A valine on the face of a helix lies at the heart of this site, with charged and polar residues around it and a short strand alongside. It belongs to the target, a DUF2147 domain-containing protein from Roseobacteraceae, and the binder is a nanobody. All structures and changes in binding described here come from computation, with no laboratory measurement.

The target sequence, possibly one domain of the protein, is: MIKTTAIIATALTLGLGATPAMAGDAAWTYSDGMKLKIKCRSGGCKVTAKKPGGSWVVVEEGKGGNENFQVLEAKYKKVKPAF

The starting nanobody is: QVQLQESGGGLVQPGGSLRLSCAASGRISSNAYTSWFRQAPGKEREFVAVAIWSLGGTFYADSVQGRFTVSRDDAKNTVYLQMNSLKPEDTAVYYCAILKFTRRSSGPDYWGQGTQVTVSS

Numbering runs sequentially along each chain, following no antibody scheme. The valine is Val71, and the binder's Tyr33, Phe37, Phe47 and Val50 gather around it. Tyr33, in CDR1, also hydrogen-bonds to target Glu60 on the strand and Lys75 on the helix. From CDR3, Phe101 lies across target Glu60, Gly62, Asn68 and Leu72, Thr102 pairs its backbone with that of target Glu61, and Asp109 forms a salt bridge with target Lys63. Each mutant is made from, and compared with, the best design so far, called the template.

The mutant Y33K/F101L/T102G comes out far behind in the prediction. It has no reliable pose, so only the old contacts offer clues. Removing both rings that span strand and helix is a plausible cause, though the substitutions cannot be judged separately.

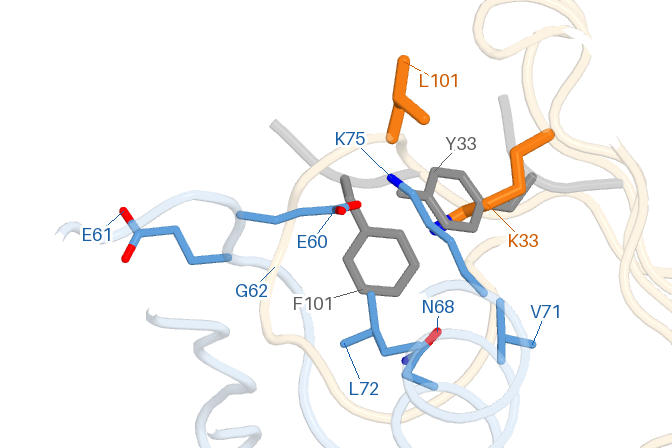
F101L and Y33K are laid onto the earlier pose, with old side chains gray, new ones orange and target residues, including Glu60, Val71 and Lys75, blue. Throughout, dashed lines are the polar contacts of just the one model drawn; some don't hold up in repeat predictions, and the text doesn't count them.

I52L/L99Y is predicted to be deleterious. In the template, Ile52 of CDR2 rests against target Lys75, while Leu99 of CDR3 only grazes target Asn68 and Val71. The mutant cannot be placed with confidence, leaving open whether the altered branching or the added phenol is responsible.

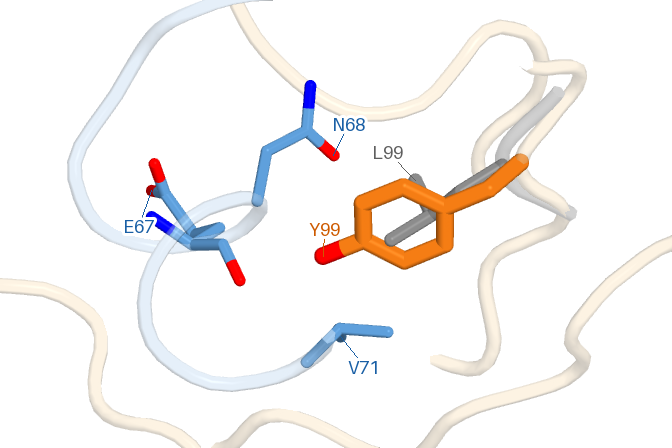
L99Y is shown beside target Glu67, Asn68 and Val71.

With Y33G/R104A, the design falls behind in the prediction. Its pose is uncertain, but Arg104 has no steady contact to lose, whereas glycine strips away the ring and hydroxyl of Tyr33. The tyrosine is therefore the likelier loss.

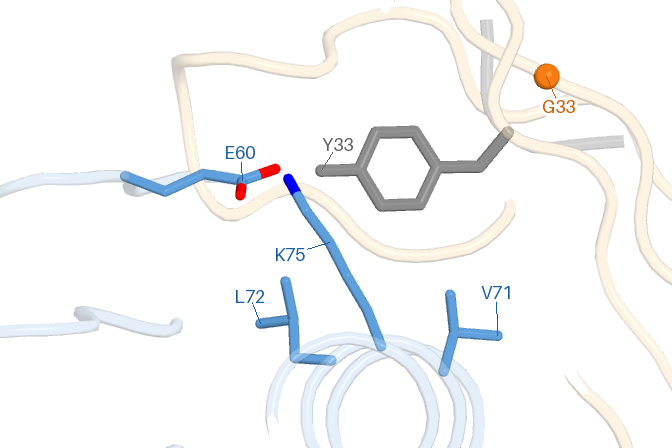
Y33G is laid onto the earlier pose near target Glu60, Val71, Leu72 and Lys75.

G57E/F59L/R103P comes out ahead in the prediction and becomes the template. In CDR2, Leu59 keeps the phenylalanine's contacts with target Lys75 and Lys78 but gives up Ala74 and Val79, and the new Glu57 takes over the packing on that valine. Pro103 makes little contact and may help by stiffening CDR3. Elsewhere, framework Arg45 gains a salt bridge with target Glu67. No single substitution can claim the gain.

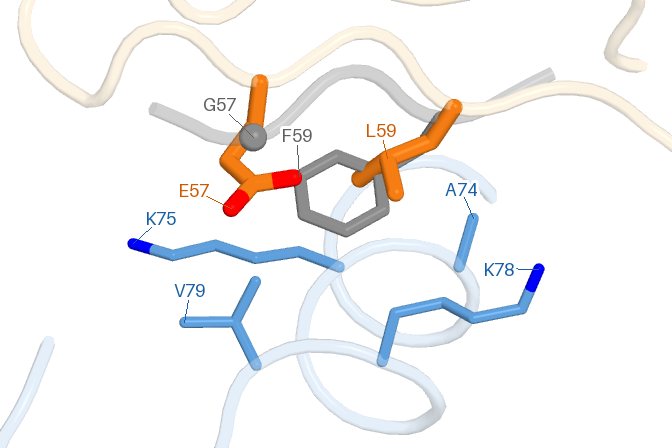
F59L and G57E are shown with target Ala74, Lys75, Lys78 and Val79.

K100G/T102S is predicted to be beneficial, and both substitutions are carried forward. Ser102 preserves the backbone hydrogen bond to target Glu61, and binder position 100 only brushes the target before and after. The binder's Ser106 now settles against target Gly62, although Phe101 loses a contact with Glu61. Smaller residues may let the loop fit the strand more comfortably.

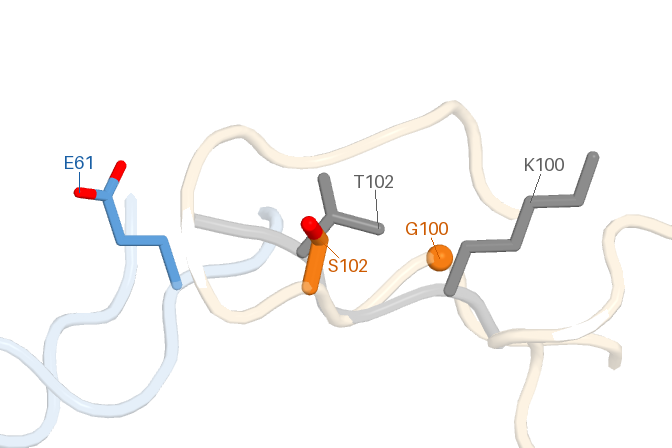
T102S and K100G appear next to target Glu61.

The prediction puts I52Q/S106H far behind. Ile52 and Ser106 lie against target Lys75 and Gly62 respectively, and neither replacement finds a steady partner. The whole nanobody shifts, parting its Tyr33 from target Lys75 and its Phe37 from target Val71. New hydrogen bonds to target Gln70 and Lys78 apparently do not compensate.

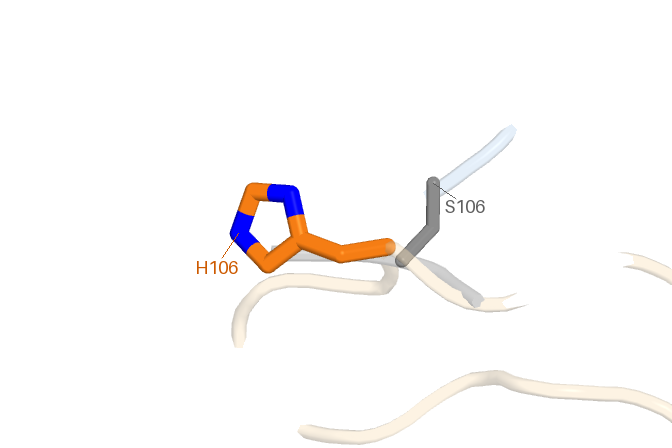
S106H is shown with the old binder laid onto the new pose and no target residue near enough to draw.

P103T/R104K/D109K is predicted to be strongly deleterious. The template's Pro103 and Arg104 merely skim the strand, but Asp109 now lies against target Lys63 and hydrogen-bonds to Asn68. No dependable pose emerges, so repulsion between the new Lys109 and target Lys63 is only a reasonable guess.

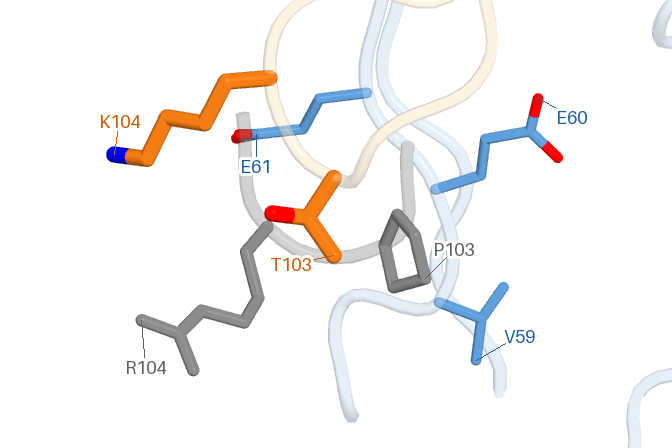
P103T and R104K are drawn with target Val59, Glu60 and Glu61.

S105T/P108H/D109T also finishes far behind in the prediction, and its placement is unresolved. The binder's Ser105 and Pro108 hardly reach the target, which again casts suspicion on the loss of Asp109. Removing a proline could, however, alter the loop in its own right.

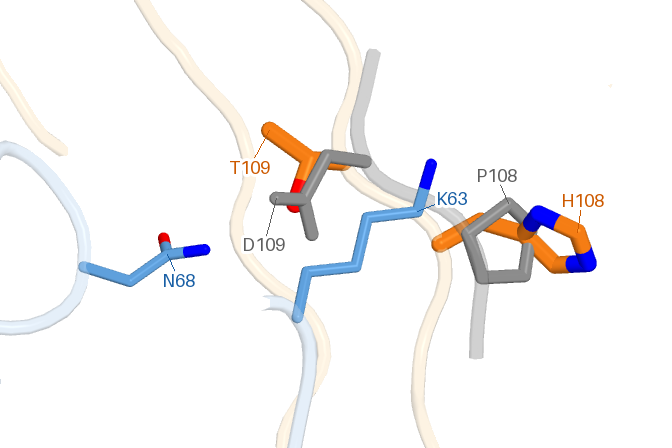
D109T and P108H are shown near target Lys63 and Asn68.

For L99Y/S106Q, the predicted effect is strongly deleterious. In this template Leu99 sits against target Asn68 and Val71, and Ser106 against Gly62. Both replacements are larger and end in polar groups that may be hard to accommodate, but there is no trustworthy pose to confirm this.

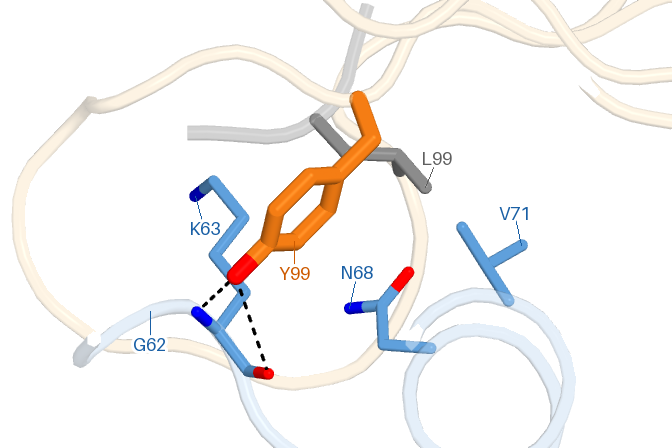
L99Y appears with target Gly62, Lys63, Asn68 and Val71.

L55F/S106T comes out far behind in the prediction. Locally little seems amiss: Phe55 in CDR2 makes fuller contact with target Val79, and Thr106 still meets target Gly62. Yet Phe101 leaves target Val71, and Ser102 loses its backbone bond to Glu61. The branched threonine may nudge CDR3 out of position, a cost that extra packing at the rim would not repay.

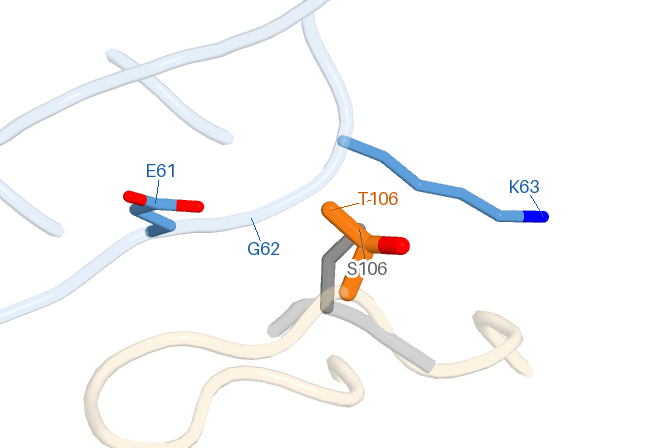
S106T is shown beside target Glu61, Gly62 and Lys63.

Y33S/L55Q/L59Y is predicted to be highly deleterious. Tyr59 reaches target Ala74 and Val79 in addition to the lysines that leucine covers, and Gln55 stays marginal. Ser33, however, keeps none of the tyrosine's contacts. The pose shifts and the salt bridge from Arg45 to target Glu67 disappears, consistent with the loss of an anchor.

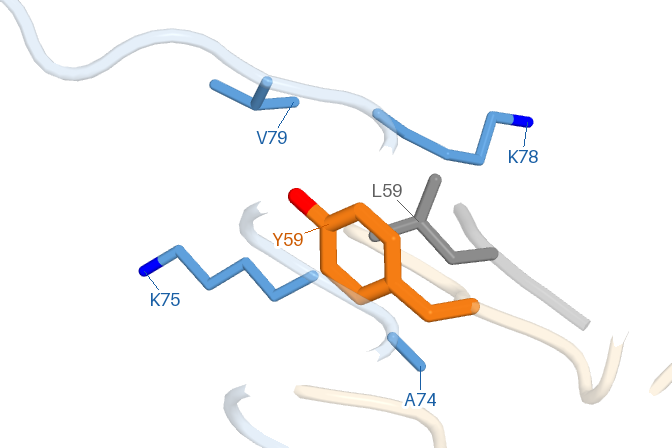
L59Y is drawn with target Ala74, Lys75, Lys78 and Val79.

The mutant L99I/P103L/G107R lands far behind in the prediction. Leu103 gains packing on target Val59, while Arg107, like the glycine before it, scarcely meets target Lys63. Ile99 keeps target Asn68 but loses Val71, as does Phe101. Uncovering the central valine may outweigh the gain on the strand.

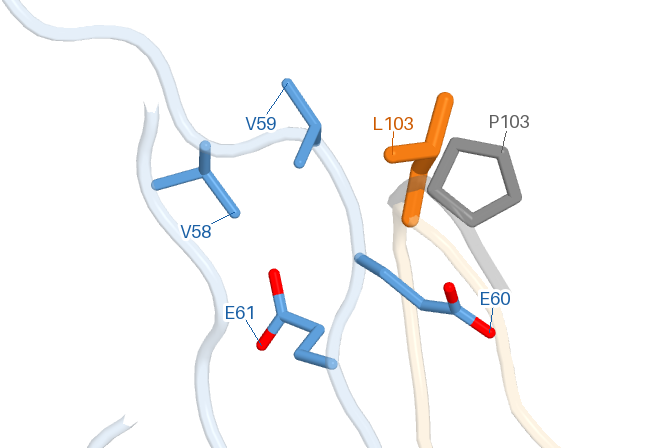
P103L is shown along target Val58, Val59, Glu60 and Glu61.

S102G/S105T is predicted to be neutral, and the template stays as it is. Gly102 still bonds to the backbone of target Glu61, an interaction that needs no side chain. Thr105 gives up a faint contact with that glutamate, and Leu99 its packing on target Asn68, at no evident net cost. This tolerance suggests that T102G is not the main fault in Y33K/F101L/T102G.

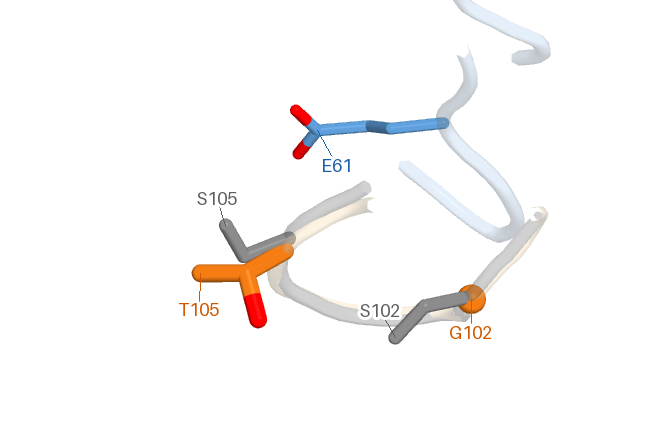
S102G and S105T appear with target Glu61.

Y33F/F101H/P103V falls far behind in the prediction and yields no reliable pose. Phe33 lacks the hydroxyl needed to bond with target Glu60 and Lys75, and His101 offers a smaller, more polar ring to target Val71 and Leu72. Aromatic character alone may be insufficient, although the loss of Pro103 clouds that reading.

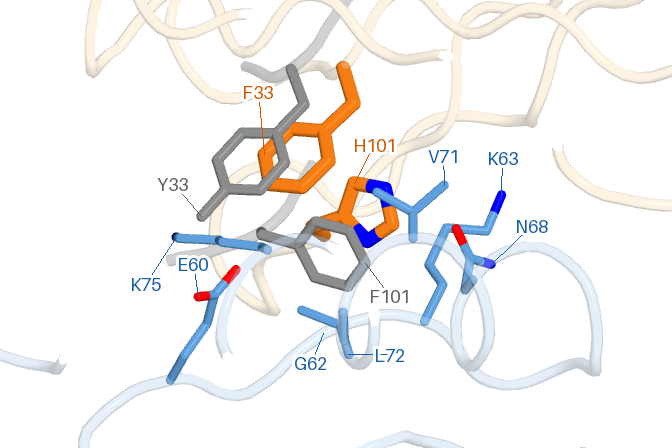
F101H and Y33F are shown among target residues including Glu60, Asn68, Val71, Leu72 and Lys75.

L59E/P108W is predicted to be strongly deleterious. Glu59 forms a salt bridge with target Lys78 and touches Ala74, but abandons Lys75, while Trp108 remains at the fringe near target Lys63. Meanwhile Phe101 loses target Val71, and Ser106 loses Gly62. A surface charge pair competes with water and is probably a poor exchange for this packing.

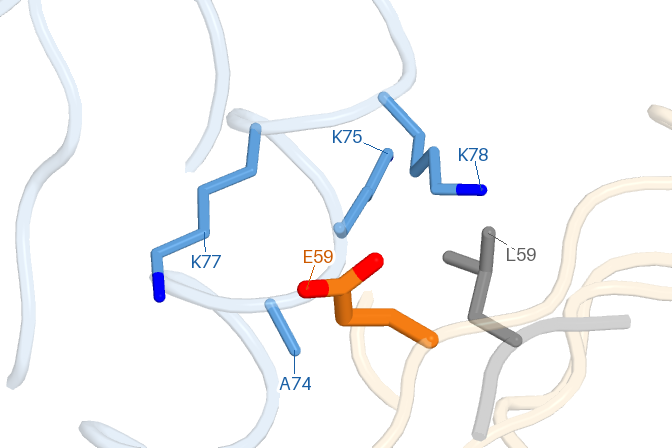
L59E is drawn with target Ala74, Lys75, Lys77 and Lys78.

L99F/S106P comes out ahead in the prediction and is adopted as the template. Phe99 holds the leucine's partners, target Asn68 and Val71, with a broader nonpolar face. Pro106 keeps target Gly62 and adds Glu61, perhaps also steadying the loop. Either could supply the gain. The contrast with the L99Y mutants hints that position 99 accepts a ring but not its hydroxyl, though the accompanying substitutions differ.

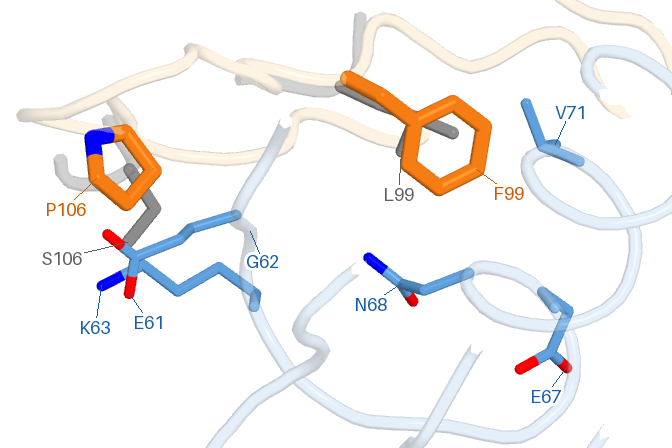
L99F and S106P are shown with target residues including Glu61, Gly62, Asn68 and Val71.

The prediction leaves Y33N/P103A far behind. Asn33 is polar but appears too short to link strand and helix, and retains only a glancing contact with target Lys75. Ala103, like the proline, is peripheral. Although Leu55 gains target Val79, Val50 and Phe101 both lose target Val71 and Leu59 loses Lys75, suggesting that Tyr33 helps seat its neighbors.

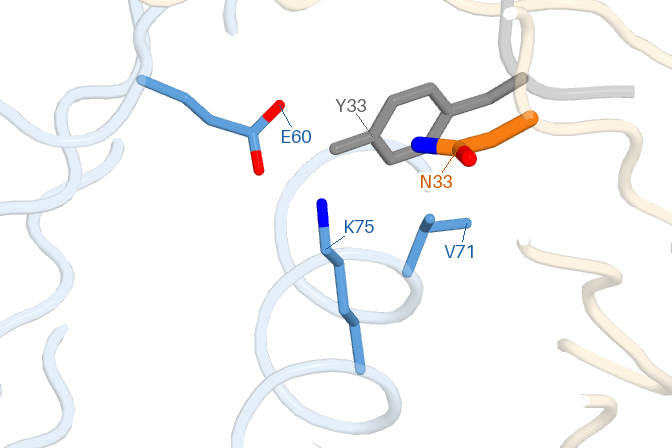
Y33N appears beside target Glu60, Val71 and Lys75.

I52M/P106A is predicted to be deleterious. Met52 still rests on target Lys75, but Ala106 keeps only target Gly62, giving up Glu61, and Tyr33 no longer packs against target Val71. Both replacements are more flexible than the originals and may define the binding surface less well.

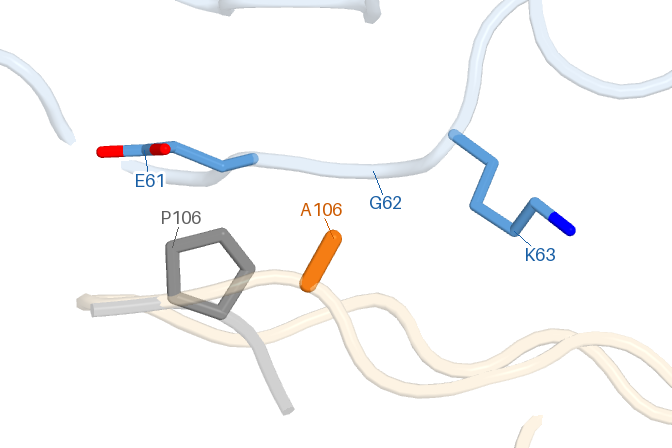
P106A is shown with target Glu61, Gly62 and Lys63.

The best design overall carries G57E/F59L/L99F/K100G/T102S/R103P/S106P. It comes out far ahead of the starting nanobody in the prediction, and its interface is modelled with confidence.

Its sequence is: QVQLQESGGGLVQPGGSLRLSCAASGRISSNAYTSWFRQAPGKEREFVAVAIWSLGETLYADSVQGRFTVSRDDAKNTVYLQMNSLKPEDTAVYYCAIFGFSPRSPGPDYWGQGTQVTVSS

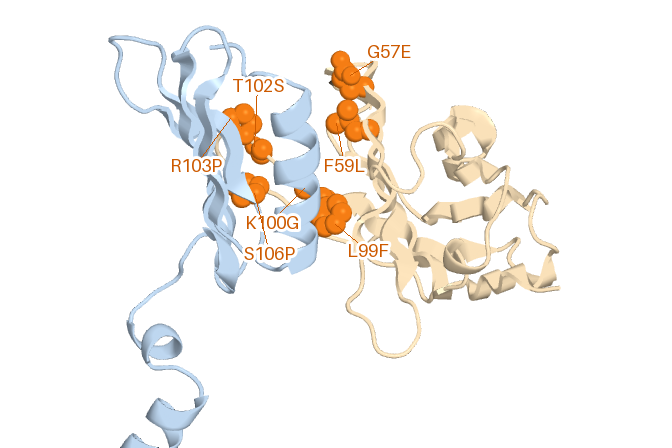
The whole final complex shows the target in pale blue and the binder in pale orange, with side chains that differ from the start as orange spheres.

The predictions favor a binder that covers target Val71 with nonpolar side chains while holding the neighboring strand. Tyr33 and Phe101 span both elements, the former with a ring and a hydrogen-bonding hydroxyl, the latter with a large hydrophobic face. Phe37, Phe47, Val50 and Phe99 complete the cover. Farther along the helix, aliphatic Ile52 and Leu59 suit target Lys75, presumably through its hydrocarbon stem, and Glu57 reaches target Val79. At the other end, Arg45 and Trp111 meet target Glu67, and an acidic Asp109 complements target Lys63 and Asn68.

Along the strand, the favored CDR3 is compact: glycine at 100, a small residue at 102 whose backbone pairs with target Glu61, and prolines at 103 and 106. Because the substitutions come in groups, these preferences remain inferences. The predictions argue against replacing Tyr33, Ile52, Phe101 or Asp109, against tyrosine at 99, and against polar residues larger than serine at 106. Above all, they disfavor gaining a contact at the rim at the expense of packing on target Val71 or the backbone bond to Glu61.